Mutating a minibinder against a Streptomyces SH3 domain-containing protein

The target was an SH3 domain-containing protein from Streptomyces venezuelae. Its site was a patch of strands and loops mixing nonpolar and charged side chains.

Target sequence: MNSDRAYLGRLGRMATAGAFSAALAMAAAGPAFAADGGGNQMPASPRTNSVATAYASIGTVPKTRMGTIWANTKVDMQCWADGAWSNGTNRWFFVHAPGIHPQNGSSVRVSGWISANKVSNQRVVPHC

Starting binder, 82 residues: DNRPVLEAAGPRRLRADDGRLVRADIEIYRARDDDGVPVAAARVTLTEETSPPRTILVFLNAKFTLAAARRQIERAIREAIR

Folding the sequences together gives this model.
């Protein structure tokens, strides 16, 4: 008897429209650096804010896909460079993160270029 | 359009090999990557009596059936709680 099926099948229609705008306020505001208020004011680690494709070269060229990094995944930002426009910016970060193999869907470590607008809580990194 | 959409969720209770009872709160998401390729993952929050809650991410075949997804997720949970 597969009792879990009923729960798994019913949640696809849960509406989340506008119920909790507090998360949007945090994302829009970002950490303030004007005052040192204590140990709890450290910026959160860089992470993806949506599902992001990582490429071997800057740009959205499908055959250079290194993999896919799921939303809200901590990324290790290595460096930045500017190039093709994607997702509203021409800035890209070379990152390392767990992700999804581009062909078979398995878990892999992904290293590649993602659009800067895919990254929340960005850190200062050197130019590549 | 690249934001994950929750497709299914539900609790599961499992027993580890050493007898510990573990509650797994499973959420299955679908998304598309930047090239429009479908991708899927389960977010699993594990709660044990003697440990803080922790979360693991299990990548699924985008063409999963619920039965195959449950087996893959349970396998990943058992490896995480060994």
């Amino acid at each position: 008897m597969n009792s879990d099926r009923a729960y798994l099948g019913r949640l696809g229609r849960m509406a989340t429209a506008g119920a909790f705008s507090a998360a949007l306020a945090m994302a829009a505001a970002g950490p303030a650096f004007a005052a040192d208020g204590g140990g709890n004011q450290m910026p959160a680690s860089p992470r993806t804010n949506s599902v992001a494709t990582a490429y071997a070269s800057i740009g959205t060229v499908p055959k250079t896909r290194m993999g896919t990094i799921w939303a809200n995944t901590k990324v290790d930002m290595q460096c930045w460079a500017d190039g093709a426009w994607s997702n509203g910016t021409n800035r890209w970060f070379f990152v390392h993160a767990p992700g999804i193999h581009p062909q078979n869907g398995s878990s892999v470590r992904v290293s590649g270029w993602i659009s800067a607008n895919k990254v929340s809580n960005q850190r200062v990194v050197p130019h590549c | 359009d690249n934001r994950p959409v929750l497709e299914a969720a539900g609790p599961r209770r499992l027993r580890a090999d050493d007898g510990r009872l573990v509650r797994a709160d499973i959420e299955i998401y679908r998304a598309r990557d930047d090239d429009g390729v479908p991708v899927a993952a389960a977010r699993v929050t594990l709660t044990e009596e003697t440990s803080p809650p922790r979360t693991i991410l299990v990548f699924l075949n985008a063409k999963f059936t619920l039965a195959a997804a449950r087996r893959q997720i349970e396998r990943a949970i058992r490896e995480a709680i060994r």

The starting binder laid its sheet over target W70 and I100, while its loops reached target V51, T53, Y55, R65 and K118. All structures and binding outcomes here were predictions, with no experimental measurements behind them. Each design mutated the binder of the current lead, initially the starting sequence, and was compared with that lead.

E7V, in the first strand, was predicted to be neutral. Neither glutamate nor valine held a steady target contact. The pose shifted, loosening contacts with target V51 and P62, and the mutation was not kept.

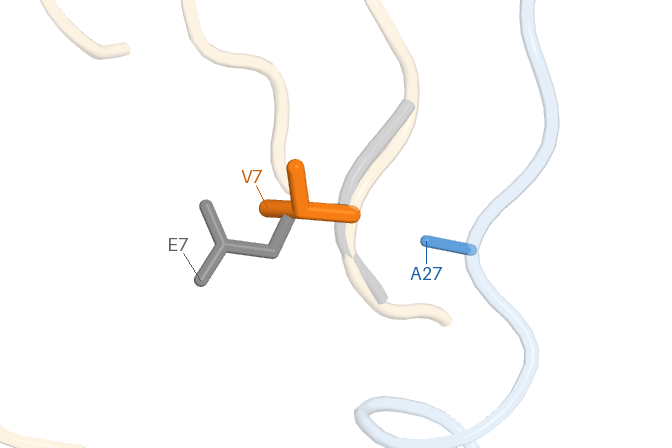
E7V near target A27, with the old side chain gray, the new one orange and target residues blue. The close-ups each come from a single predicted structure, whose polar contacts are dashed; a bond that most other predictions lack is treated as absent in the text.

N2V, in the N-terminal loop, was predicted to diminish binding sharply. The asparagine had rested against target V51, made a backbone hydrogen bond with it, and hydrogen-bonded to target K118. With valine, whose side chain cannot form such bonds, no reliable pose emerged.

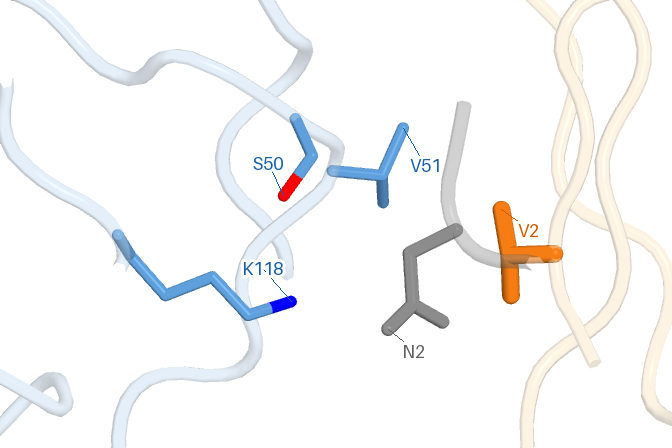
N2V overlaid on the earlier pose, near target S50, V51 and K118.

L6E, in the first strand, scored far below the current lead. The leucine had no stable target contact, yet the variant could not be placed with confidence. The added charge may have disturbed the binder's own sheet.

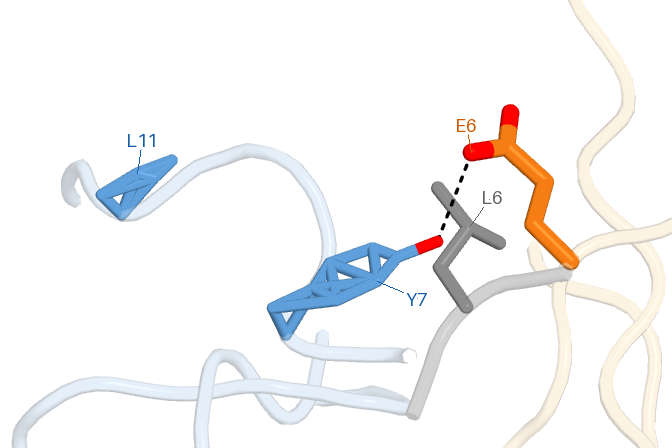
L6E with target Y7 and L11.

F59H, in the fourth strand, was predicted to be neutral. Phenylalanine had lain against target W70, G99, I100 and S107. Histidine gave up W70, kept the others, and hydrogen-bonded to S107 and the G99 backbone, while binder N2 and A31 slipped away from target V51. Gains and losses apparently balanced, and the lead was unchanged.

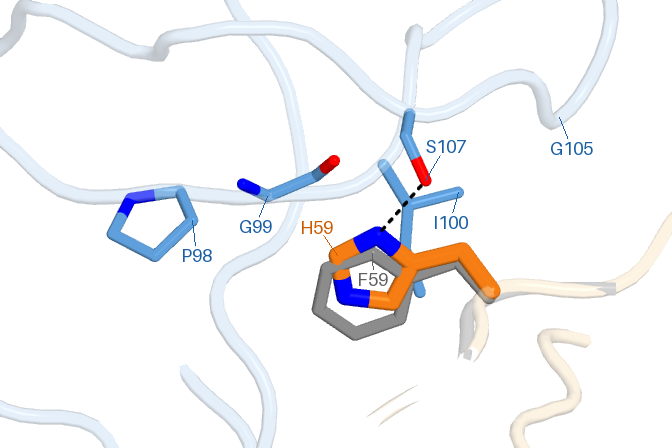
F59H with target G99, I100 and S107.

D35F, in the loop after the second strand, was predicted to be deleterious. The aspartate had touched target P62, hydrogen-bonded to Y55 and formed a salt bridge with R65. Phenylalanine could supply neither polar interaction, which may explain why its pose was uncertain.

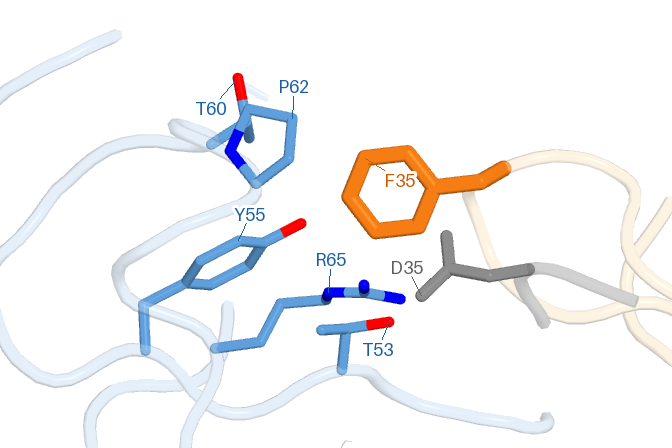
D35F with target Y55, P62 and R65.

N2Y scored far below the current lead. No dependable pose remained to replace the asparagine's bonds to target V51 and K118. Since tyrosine can hydrogen-bond, this result and N2V together suggested that size and shape mattered as well as polarity.

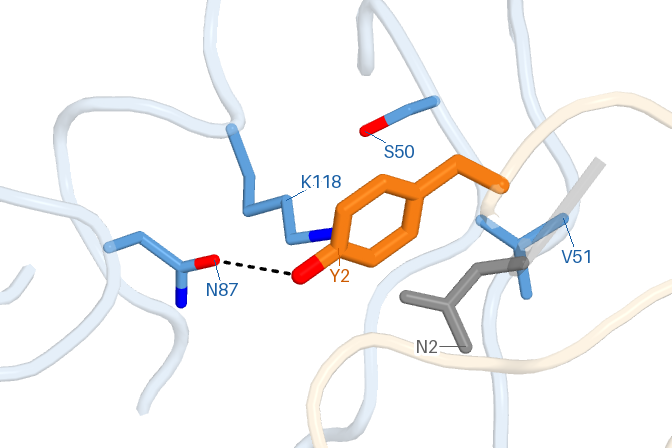
N2Y with target S50, V51, N87 and K118.

F59K was predicted to diminish binding greatly. It replaced the ring beside target W70 and I100 with a long, charged chain, and the complex could not be modelled reliably. This partly nonpolar surface had tolerated histidine but perhaps could not accommodate a positive charge.

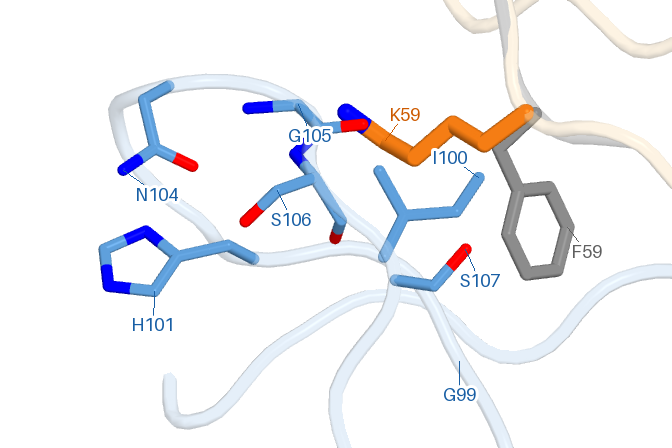
F59K overlaid on the earlier pose, near target G99, I100 and S107.

E7S was predicted to be strongly deleterious. The glutamate had no lasting target contact to lose, so contacts did not explain why serine left the pose uncertain when valine had been tolerated.

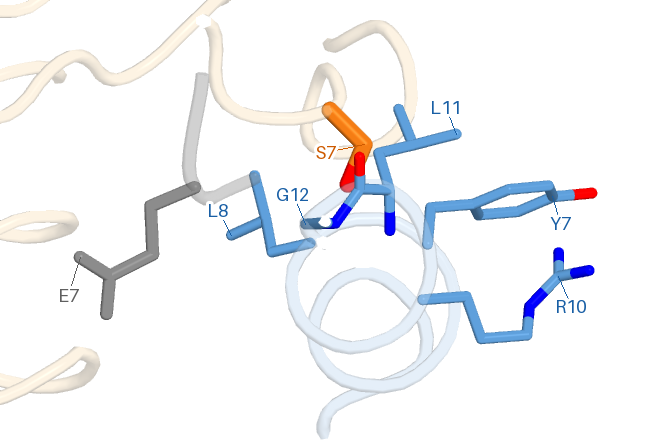
E7S overlaid on the earlier pose, near target Y7, L8 and L11.

L6E with A41M scored far below the current lead and gave no trustworthy pose. A41, in the third strand, had sat against target W70, where methionine might be crowded. However, L6E alone had already scored far lower, so the effect of A41M was unknown.

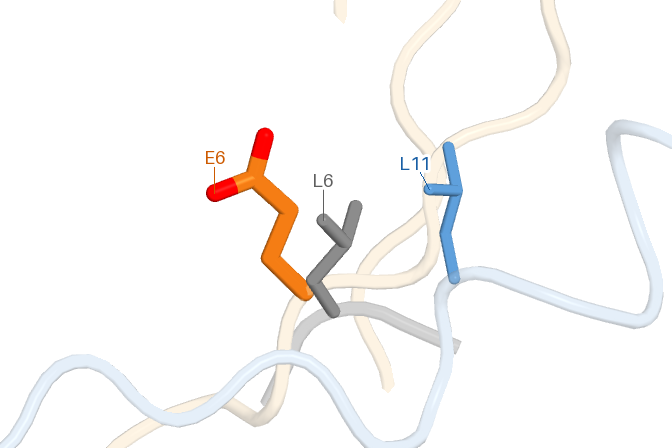
L6E overlaid on the earlier pose, near target L11.

F59G with Q72K was predicted to boost binding. Glycine surrendered the ring's contacts but made a backbone hydrogen bond to target S107, and neighboring binder L60 gained a backbone-to-backbone bond with target G105. In the binder's helix, Q72 had made no steady contact, whereas K72 hydrogen-bonded to the G105 backbone. Binder D34 also gained a bond to target T53, although bonds to target T68 and the V51 backbone were lost. Removing the ring may have let the backbones approach, but neither mutation was tested alone. This design became the current lead.

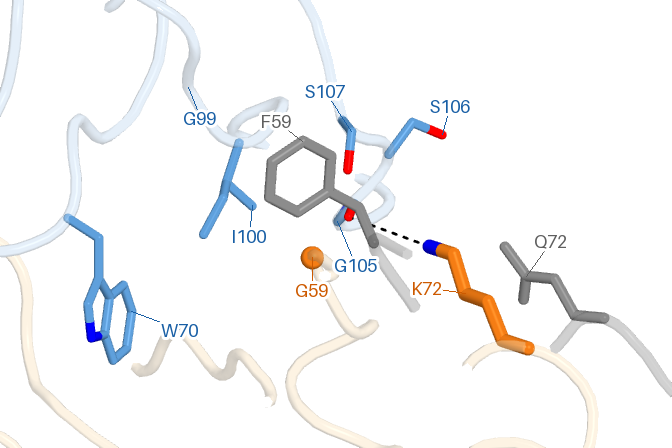
F59G and Q72K with target W70, I100, G105 and S107.

N2E with A31D was predicted to diminish binding severely. Glutamate lost the asparagine's hydrogen bond to target K118 despite its complementary charge. In the second strand, A31 had touched target W70, and aspartate touched both W70 and V51, placing a charge against nonpolar groups. Binder P4 lost those same partners, and D34 lost its backbone bond to target T53. Either mutation could have been responsible.

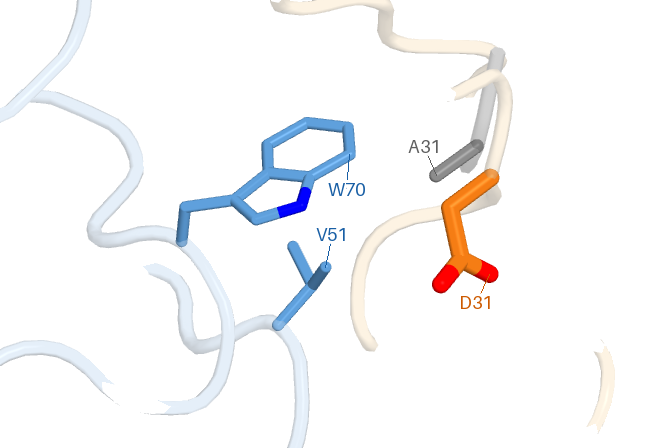
A31D with target V51 and W70.

L60E, in the loop after the fourth strand, scored far below the current lead. The leucine had bonded to target G105 through its backbone, and the variant had no credible pose. Glutamate has the same backbone groups, so leucine's side chain may have helped hold the loop in position.

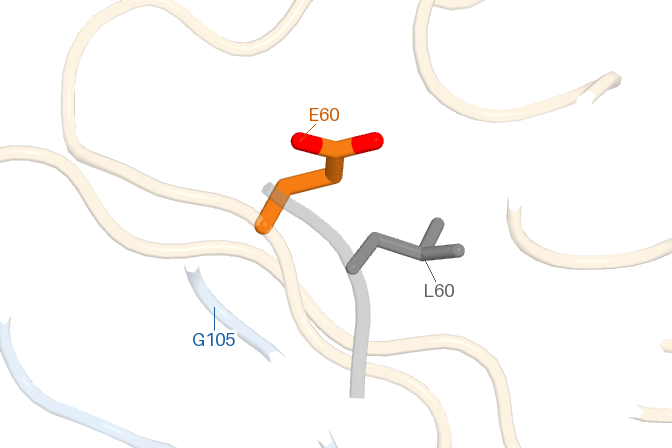
L60E with target G105.

T55E, in the fourth strand, was predicted to be neutral. The pose moved, but neither residue engaged the target consistently, which probably made the charge easy to tolerate. It was not carried forward.

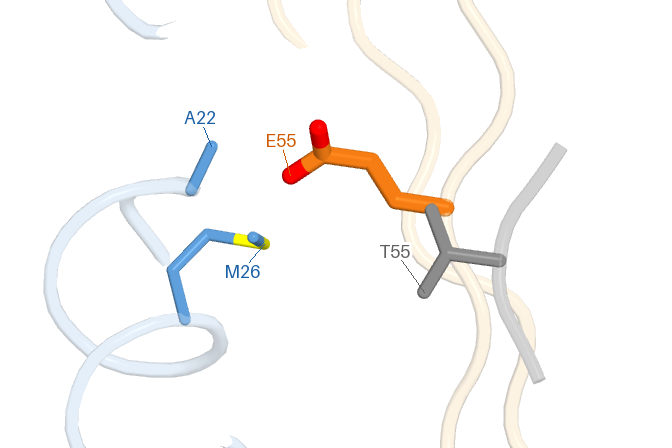
T55E with target A22 and M26.

A9V with N61D was predicted to be highly deleterious. A9, in the first strand, had made a backbone hydrogen bond with target L8, and loop residue N61 had grazed target Q103, N104 and G105. In the shifted pose, neither replacement kept a steady contact, and their effects could not be separated.

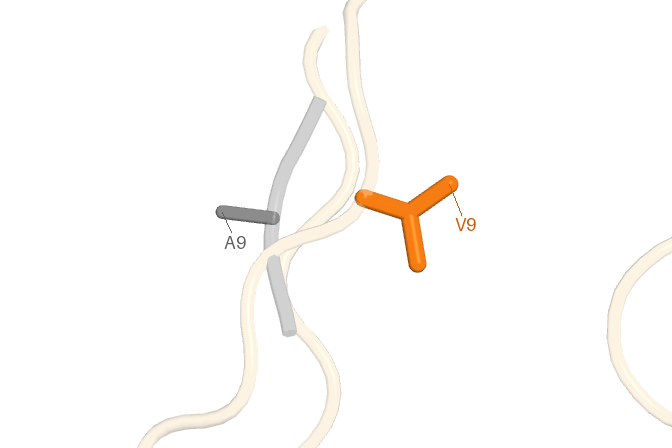
A9V, with no target residue close enough to be drawn.

I73T, in the helix, scored above the current lead. Neither residue had a persistent target contact, and binder K72 lost its bond to target G105 as the pose shifted. The contacts did not explain the gain, though they suggested that the lysine's bond was dispensable. I73T joined F59G and Q72K in the lead.

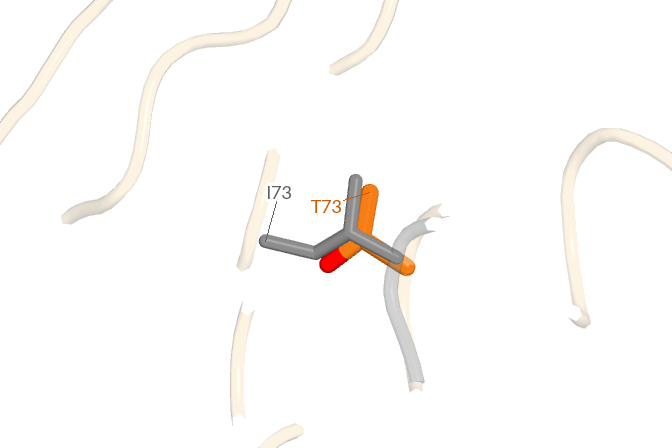
I73T, with no target residue close enough to be drawn.

A41G was predicted to diminish binding substantially. It removed the methyl group lying against target W70, and no convincing pose was found. Glycine may have left a gap beside the ring, made the strand too flexible, or both.

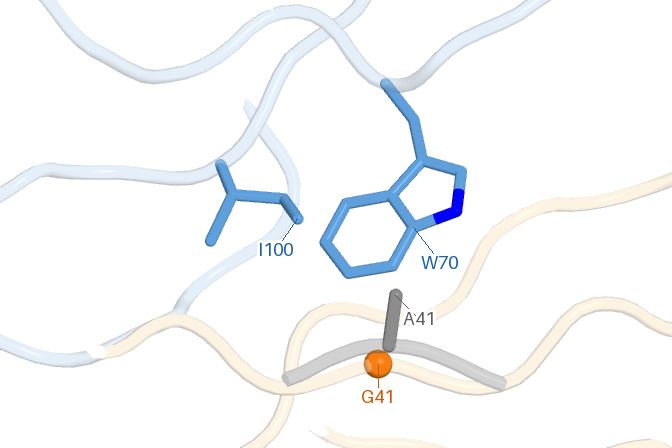
A41G overlaid on the earlier pose, near target W70 and I100.

V37Y, in the third strand, was predicted to be beneficial. Valine had only brushed target R65, whereas tyrosine settled against it. An aromatic ring offers arginine a broad surface and possibly a cation–π interaction, which may have outweighed the loss of the salt bridge between binder D35 and R65. The mutation was kept in the lead.

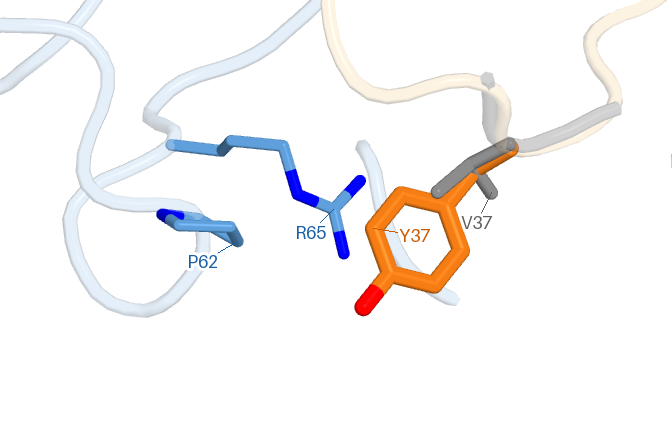
V37Y with target P62 and R65.

A31V scored below the current lead. Valine retained alanine's contact with target W70 and added V51, but the pose shifted, binder V39 lost W70, and binder D34 lost its backbone bond to target T53. As may have happened with A31D, extra bulk seemed to displace neighboring contacts.

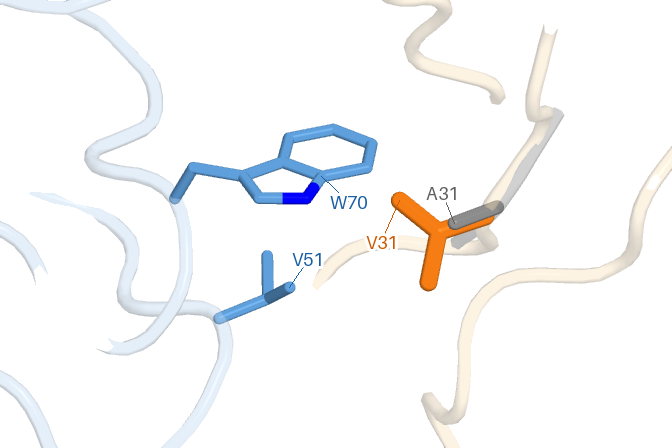
A31V with target V51 and W70.

A31R with L57F was predicted to be strongly deleterious. Both A31 and L57, in the fourth strand, had rested on target W70, and enlarging them left the pose unresolved. Crowding was a plausible cause, consistent with A31V, though neither mutation was isolated.

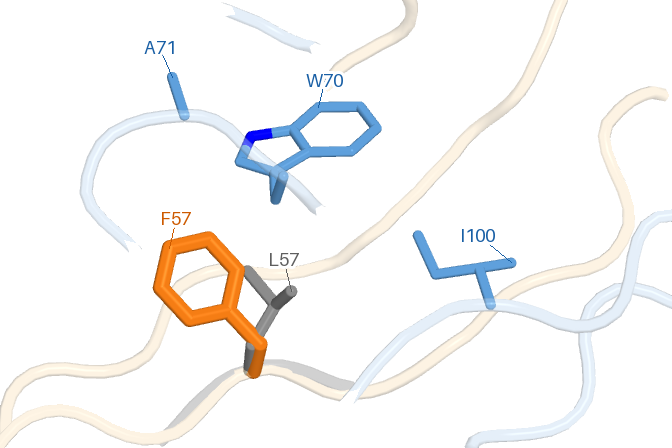
L57F overlaid on the earlier pose, near target W70, A71 and I100.

The best design carried V37Y, F59G, Q72K and I73T. It scored far above the starting binder, and its interface was predicted with confidence.

Final sequence: DNRPVLEAAGPRRLRADDGRLVRADIEIYRARDDDGYPVAAARVTLTEETSPPRTILVGLNAKFTLAAARRKTERAIREAIR

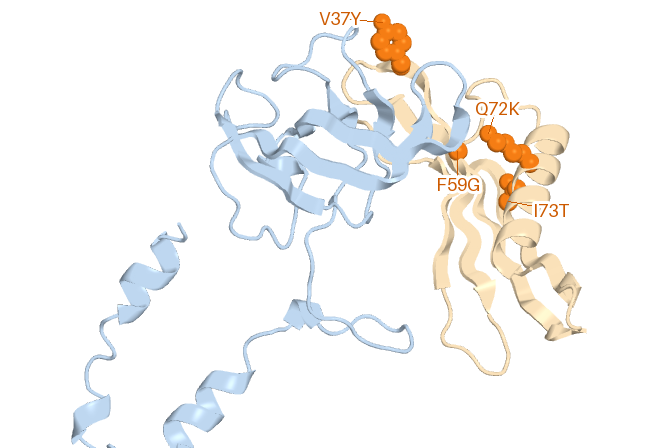
The final complex, with the target pale blue, the binder pale orange and the mutated side chains as orange spheres.

The predictions favored a close-fitting, largely nonpolar surface around target W70, supplied by binder P4, Y29, A31, V39, A41 and L57. Alanine suited positions 31 and 41: every design that enlarged the former scored lower, as did the one that trimmed the latter to glycine.

Polar contacts were favored around this center. Binder N2 bonded to the target V51 backbone and fared better than valine or tyrosine. In the acidic stretch, binder D33 paired with target R65, D34 with T53 and K118, and D35 with Y55, while an aromatic residue at binder position 37 suited R65. At the other edge, binder G59 and L60 offered backbone bonds to target S107 and G105, although glycine was only tested alongside Q72K.

The predictions argued against phenylalanine at binder position 35, lysine at 59, glutamate at 6 or 60, and serine at 7. Positions without steady target contacts were therefore not always free to vary, and one of them, 73, favored threonine for reasons the interface did not reveal.